# Substitutions in a nanobody against a Bacillota effector-binding domain-containing protein

The target is an effector-binding domain-containing protein from Bacillota: MNYQCKIIDEKVTHHVLVIKRTTTIKEMPKVLSECYSRIKGYLNGINEIPVGAPFVAFHNNDVEKLEIEVGMTVRKKIKGHKDIMARDIPGGKKVSCVHVGTYEEIEPNHDTIRRWMEEHNYKPKGVSYEFYVDDPLETVEGEIQTKVVFPLEQEVQ

The starting nanobody, numbered sequentially along its chain, is: QVQLVESGGGLVQPGGSLRLSCAASGFFFGLYTMGWYRQAPGKQRELVARFNPRGSTNYADSVKGRFTISGDNAKNTVYLQMNSLKPEDTAVYYCNAFLRPSALFGVSTDYWGQGTQVTVSS

Predicted structure:
């Protein structure tokens, strides 16, 4: 497994602004660019700045018809505008996987992490998050940090 | 939208030099490798040089020591410095970006520029 996965228990709720889209994996770079530009423009217009890394929430895994939310975290609750929607990412137990490596070393994929969760008896809620922590063009020595988070269902004992 | 625009081709004498540029436009989220390929008439497209921003480079044997690939991260631009040019270097040179838009999904896509002609003749 190329990802270092661990269980975390987040104590805080994160406030986010998101834009919902349906896209293909091939078109995703264009969709993300357009959506982040719009969210940044909205925030600038109200004198706010996003915090942390930009992210995508995936609501399915069909690469030909991905249902995503393109988003940014904000410091406080901010009212939405048009198709920019405000919501929260709740705290709680999550699987957090971080990969640091080269382009050719970027594994595992969704299926590998899902299998890892099954082997450890973790039950994801069905949404996953990918945080773009490092830009490959700006990463020194090729250490690319990509963070993937899977919120979990409550454990059944 | 991801687009690749090459420039800097032209006609040059043997022993001369040219510098090709490839500007990438669009907002990238994902992982990519950029490079230069060339295609002479009647031949298959071949790798010339490949650049990963981490400093990983790969050159075809026929161009080692003569060509240098480099990048400008601030401009999303990759360069190919071609020195000691030979008639055998005559080809259309294509910029390529290989992208993996998401770490979670293993689908990869190549993007290609339109190509720029390099002609080396007496």
């Amino acid at each position: 497994m190329n990802y270092q996965c661990k269980i975390i228990d987040e104590k805080v709720t994160h406030h986010v602004l998101v834009i919902k889209r349906t896209t293909t994996i091939k078109e995703m770079p264009k969709v993300l660019s357009e959506c982040y530009s719009r969210i940044k423009g909205y925030l600038n217009g109200i004198n706010e700045i996003p915090v942390g890394a930009p992210f995508v929430a995936f609501h399915n895994n069909d690469v030909e018809k991905l249902e995503i939310e393109v988003g940014m975290t904000v410091r406080k609750k901010i009212k939405g505008h048009k198709d920019i929607m405000a919501r929260d990412i709740p705290g709680g137990k999550k699987v957090s996987c971080v990969h640091v490596g080269t382009y050719e070393e970027i594994e595992p994929n969704h299926d590998t992490i899902r299998r890892w969760m099954e082997e450890h008896n973790y039950k994801p809620k069905g949404v996953s998050y990918e945080f773009y922590v490092d830009d490959p063009l700006e990463t020194v020595e090729g250490e690319i940090q990509t963070k993937v988070v899977f919120p979990l269902e409550q454990e059944v004992q | 939208q991801v687009q690749l625009v090459e420039s800097g081709g032209g006609l040059v004498q043997p022993g001369g030099s040219l510098r090709l540029s490839c500007a990438a436009s669009g907002f990238f989220f994902g992982l990519y490798t950029m490079g230069w390929y060339r295609q002479a008439p009647g031949k298959q497209r071949e790798l010339v040089a490949r650049f990963n921003p981490r400093g990983s480079t790969n050159y075809a044997d026929s161009v080692k020591g003569r060509f240098t690939i480099s990048g400008d991260n601030a401009k999303n631009t990759v360069y190919l410095q071609m020195n000691s040019l030979k008639p055998e270097d005559t080809a259309v040179y294509y910029c390529n970006a290989f992208l993996r838009p998401s770490a979670l999904f293993g689908v990869s896509t190549d993007y290609w520029g339109q190509g720029t002609q390099v002609t080396v003749s007496s």

All structures and effects on binding described here come from computational prediction, not from laboratory measurement.

Variant 1. R100→Q/S102→I/A103→G, in the binder's CDR3 loop, is predicted to be harmful. It removes a positive charge, a hydroxyl and a methyl group. Neither this variant nor its parent, the starting design, docks reliably, so contacts cannot explain the decline. The parent stays.

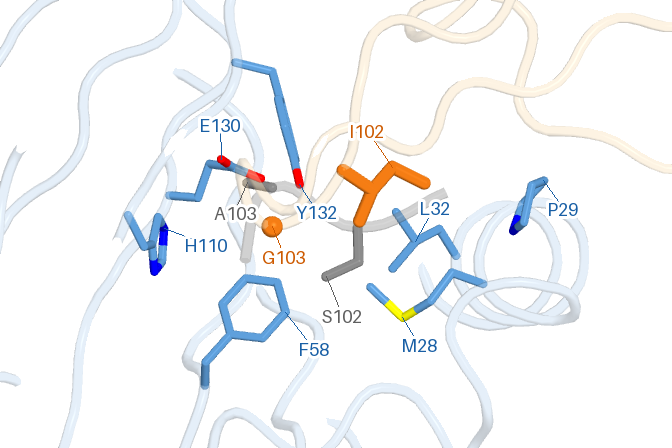
A103→G and S102→I near target M28, H110 and E130, with the old binder laid onto the new pose, old side chains gray, new ones orange and target residues blue. These views use one predicted model apiece and draw its polar contacts as dashes; the text counts only contacts that most of the models share.

Variant 2. G30→E, in CDR1, is predicted to diminish binding and is dropped. Glutamate adds charge and restricts a flexible backbone, but without a dependable pose the cause remains open.

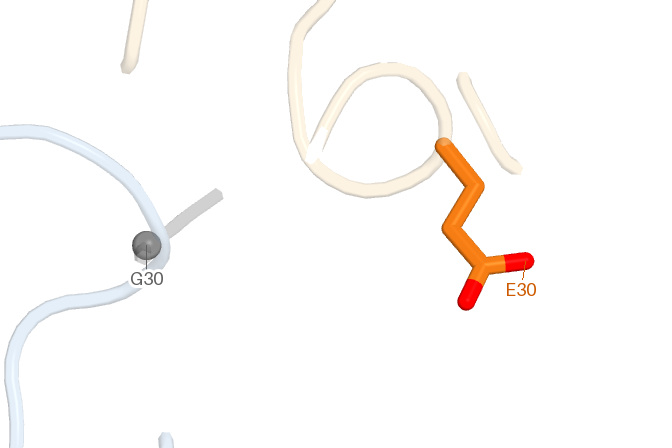
G30→E, with the old binder laid onto the new pose and no target residue close enough to draw.

Variant 3. T33→A, also in CDR1, is predicted to be harmless. Trimming threonine to a methyl group leaves the binder's placement uncertain, and the substitution is not kept.

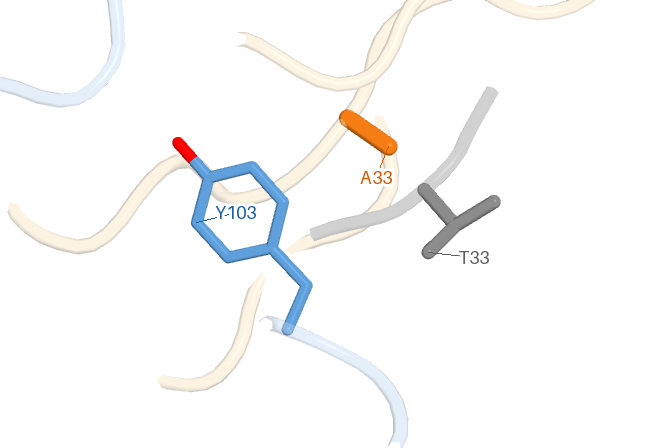
T33→A beside target Y103.

Variant 4. The CDR3 combination R100→K/S102→N/T109→N is predicted to be harmful. These polar exchanges preserve charge and yield no trustworthy interface to interpret. The starting design remains the parent.

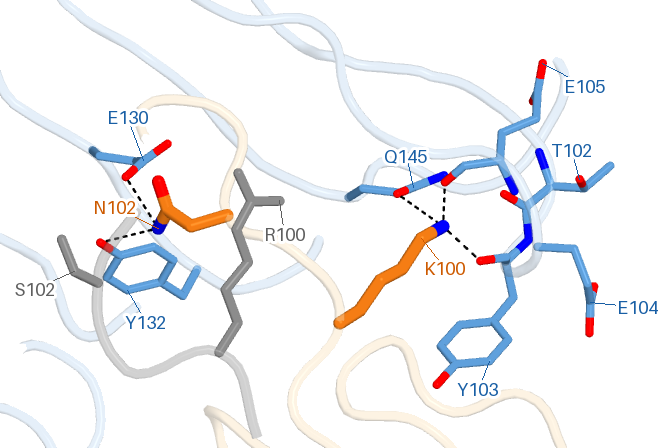
R100→K and S102→N near target Y103, E105 and E130, with the old binder laid onto the new pose.

Variant 5. P101→Y, in CDR3, is predicted to boost binding greatly, and the variant becomes the parent. A well-defined complex now appears. The tyrosine lies against target I25, M28 and P29 and hydrogen-bonds to the I25 backbone, while its own backbone bonds to target Y132. Its ring plausibly suits this nonpolar patch, and removing proline may also help by freeing the loop's backbone.

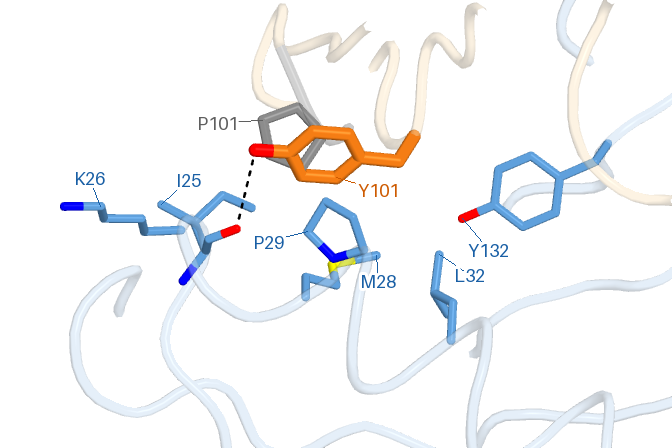
P101→Y among target I25, M28, P29 and Y132.

Variant 6. Y32→Q/F98→Q, spanning CDR1 and CDR3, is predicted to be very harmful and is discarded. In the parent, binder Y32 only grazes target P29 and S33, whereas binder F98 rests on target Y103 and I144. With glutamines, the pose becomes unreliable. Losing the F98 ring is a plausible cause, but the substitutions are not tested separately.

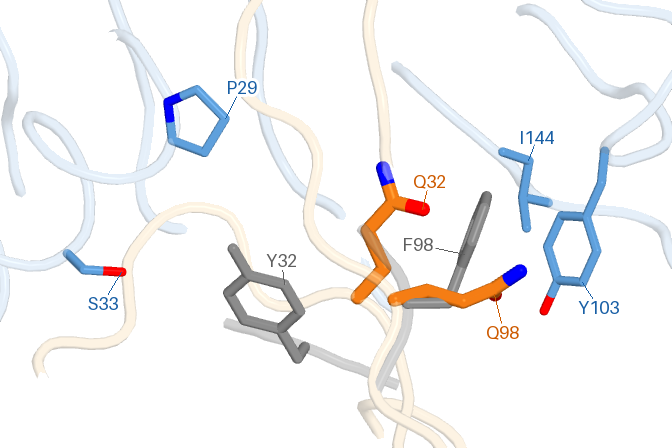
Y32→Q/F98→Q laid onto the parent's pose, near target P29, S33, Y103 and I144.

Variant 7. S56→L/T109→S, in CDR2 and CDR3, is predicted to be harmless. Binder position 56 trades a glancing contact with target D134 for one with T139, and position 109 loosens its contact with target P29. The leucine apparently finds little surface to cover. The parent is retained.

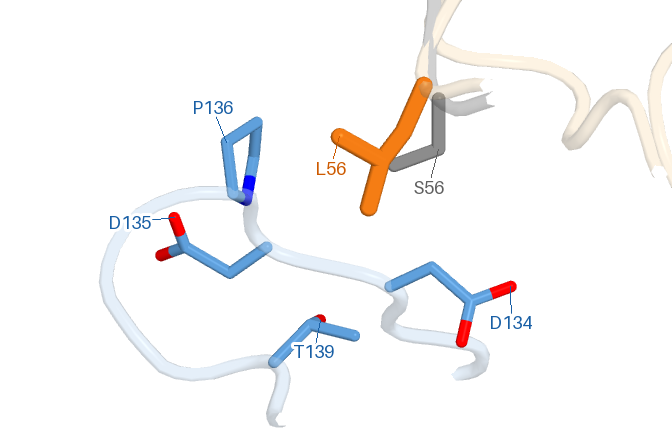
S56→L near target D134, P136 and T139.

Variant 8. N52→T/Y101→V, in CDR2 and CDR3, is predicted to be helpful, and both substitutions carry forward. Binder T52 stays against target D134 without the asparagine's hydrogen bond. V101 gives up target I25 but keeps M28, P29 and the backbone bond to Y132. Elsewhere, binder N58 gains a hydrogen bond to target E141 and binder L99 meets Y132, while binder L104 loses target E130. The benefit may lie in this wider adjustment, and neither substitution can be credited alone.

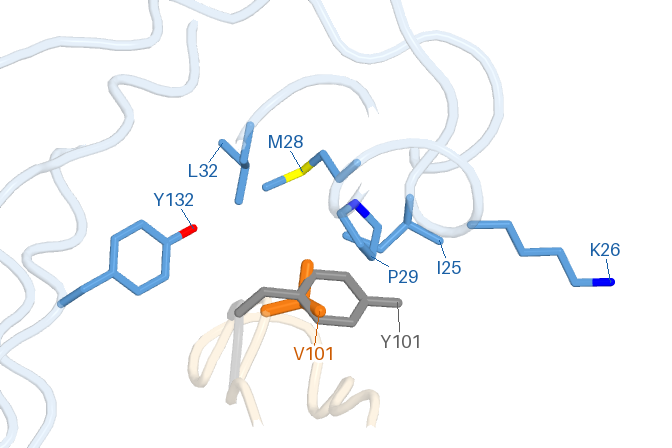
Y101→V among target I25, M28, P29 and Y132.

Variant 9. R100→L, in CDR3, leaves predicted binding about the same. Arginine hydrogen-bonds to target H99 and the backbones of T102 and E105, and touches I144. Leucine instead nestles against target I106, I144 and T146, while binder A103 loses T146. Hydrophobic contact seems to compensate for the missing bonds, but the parent keeps arginine.

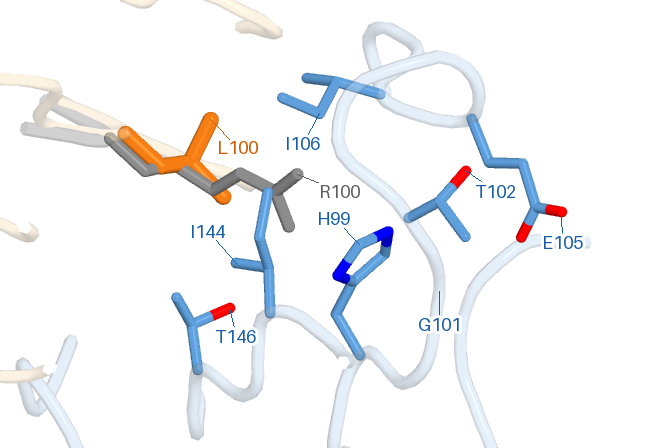
R100→L among target H99, T102, E105, I106, I144 and T146.

Variant 10. T33→Y/T52→V/Y59→M, across CDR1 and CDR2, is predicted to diminish binding sharply and is set aside. The binder shifts: position 33 reaches target I144 as well as Y103, position 52 leaves target D134, and position 59 loses its faint contact with target E141. Binder N58 also loses its bond to E141, and binder F28 and R54 lose target M72 and D134, respectively. New contacts from binder L99 and R100 apparently cannot make up for these losses.

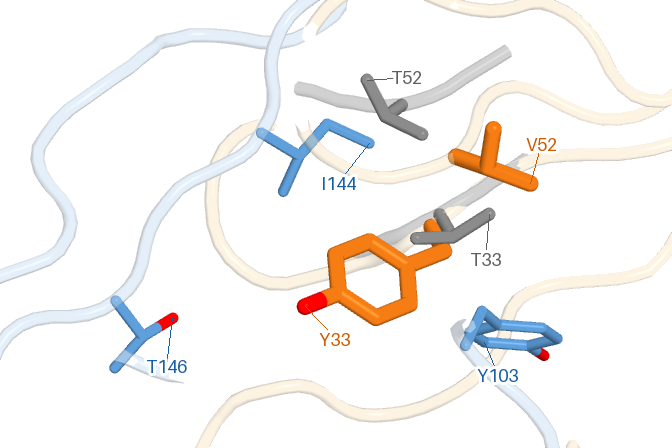
T33→Y and T52→V near target Y103, I144 and T146, with the old binder laid onto the new pose.

Variant 11. T109→L, in CDR3, is predicted to be very harmful, so threonine stays. Both side chains contact target P29, but the variant loses the bond from binder N58 to target E141 and the contact between binder R100 and target I144. The longer leucine may nudge the binder out of position, although the local contacts do not show why.

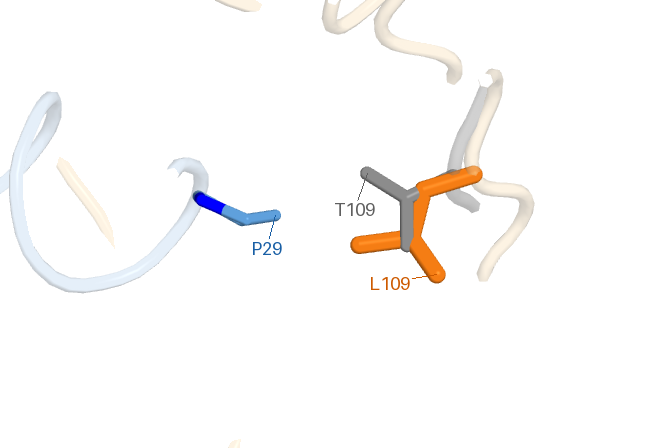
T109→L beside target P29.

Variant 12. R54→S/V101→Y, in CDR2 and CDR3, is predicted to be harmless. Serine hydrogen-bonds to target D134, which arginine merely leans on, and tyrosine recovers its contacts with target I25. These gains may be offset as binder L99 leaves target Y132 and binder R100 leaves target I144. The parent is unchanged.

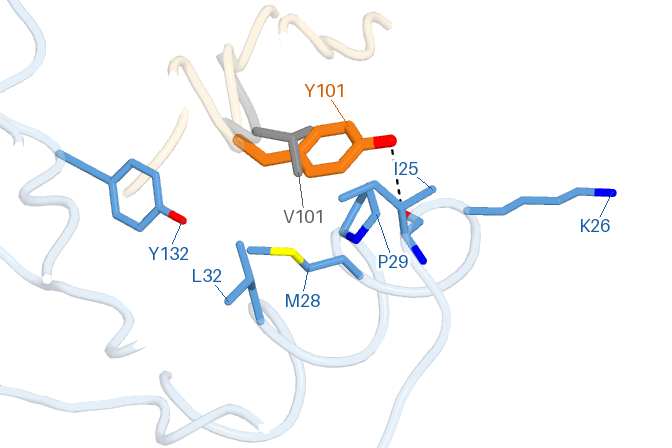
V101→Y among target I25, M28, P29 and Y132.

Variant 13. F28→Y, in CDR1, is predicted to be neutral and is not adopted. Either ring lies along target helix residues S33, Y36, S37 and K40, and the binder's backbone bond to S33 persists. Contact with target M72 disappears, and the added hydroxyl gains no hydrogen bond to the target.

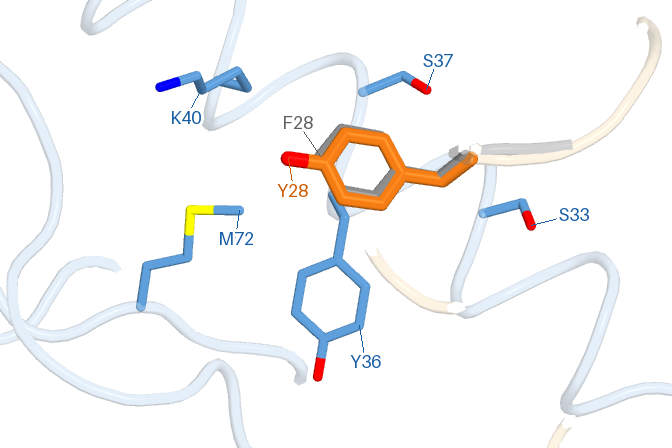
F28→Y near target S33, Y36, S37, K40 and M72.

Variant 14. R50→Y/N58→Y/S102→K, in CDR2 and CDR3, is predicted to diminish binding severely, and the parent stands. In the parent, binder R50 contacts target Y103, while binder N58 and S102 hydrogen-bond to target E141 and E130, respectively. The variant has no dependable placement. Lysine might seem a good partner for glutamate, but it may be too long here, and either tyrosine could also be responsible.

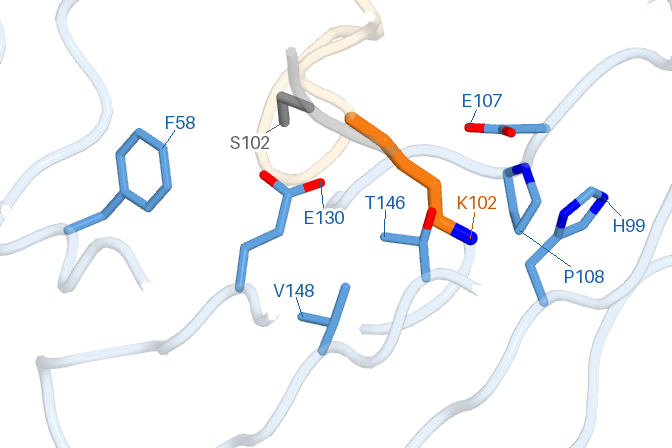
S102→K near target F58, H99, E130 and V148.

Variant 15. R54→S/V101→Y/T109→V, in CDR2 and CDR3, is predicted to boost binding, giving a new parent. S54 bonds to target D134 through both side chain and backbone and touches target P136. Y101 regains target I25, and V109 keeps target P29, though binder L31 and L99 lose target L32 and Y132, respectively. Only T109→V separates this from variant 12, so it makes the difference in this background. Valine has threonine's shape with a methyl in place of the hydroxyl, which probably suits the nonpolar P29 ring without adding leucine's length.

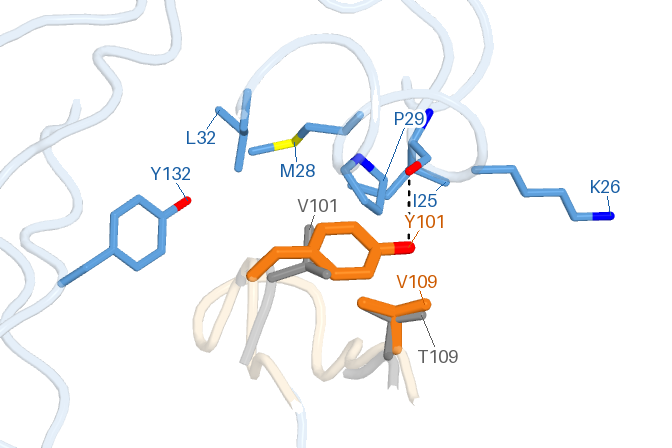
V101→Y and T109→V near target I25, M28, P29 and Y132.

Variant 16. R100→G/Y101→G/S102→R, in CDR3, is predicted to be very harmful and is rejected. The glycines remove side chains that bond to the target backbone at T102, E105 and I25, and arginine replaces the small serine that bonds to target E130. The binder no longer docks reliably. Lost contacts, a floppier loop and crowding could all contribute.

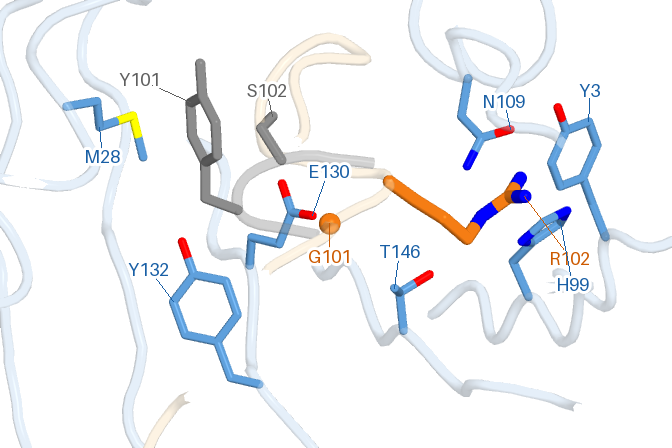
S102→R and Y101→G laid onto the parent's pose, near target M28, E130 and Y132.

The best design overall is variant 15, which carries N52→T/R54→S/P101→Y/T109→V and is predicted to bind far better than the start, with a confidently modelled interface. Its sequence is: QVQLVESGGGLVQPGGSLRLSCAASGFFFGLYTMGWYRQAPGKQRELVARFTPSGSTNYADSVKGRFTISGDNAKNTVYLQMNSLKPEDTAVYYCNAFLRYSALFGVSVDYWGQGTQVTVSS

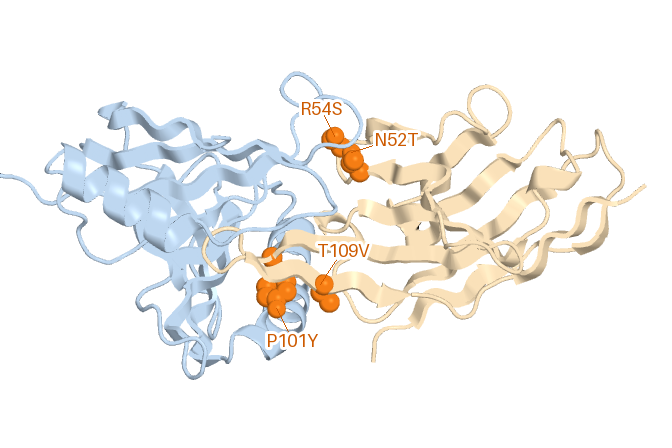
The whole final complex, with the target pale blue, the binder pale orange and side chains that differ from the start as orange spheres.

Against this target, the predictions favor a CDR3 that covers the nonpolar patch at target I25, M28 and P29. Binder position 101 is central and accepts tyrosine or valine, while position 109 does best with a compact valine. Binder F105 and V107 add hydrophobic contact around I25, though neither is varied. Aromatic rings suit binder position 28, along the target helix, and position 98, against target Y103 and I144. Position 100 works with either hydrogen-bonding arginine or hydrophobic leucine.

At the target's acidic residues, the predictions favor small, neutral hydrogen-bonding partners: binder T52 and S54 for D134, N58 for E141, and S102 for E130. They argue against proline at binder position 101 and leucine at 109. With less certainty, because the substitutions come in groups, they also disfavor glutamines at 32 and 98, glycines at 100 and 101, and bulkier side chains at 33, 58 and 102.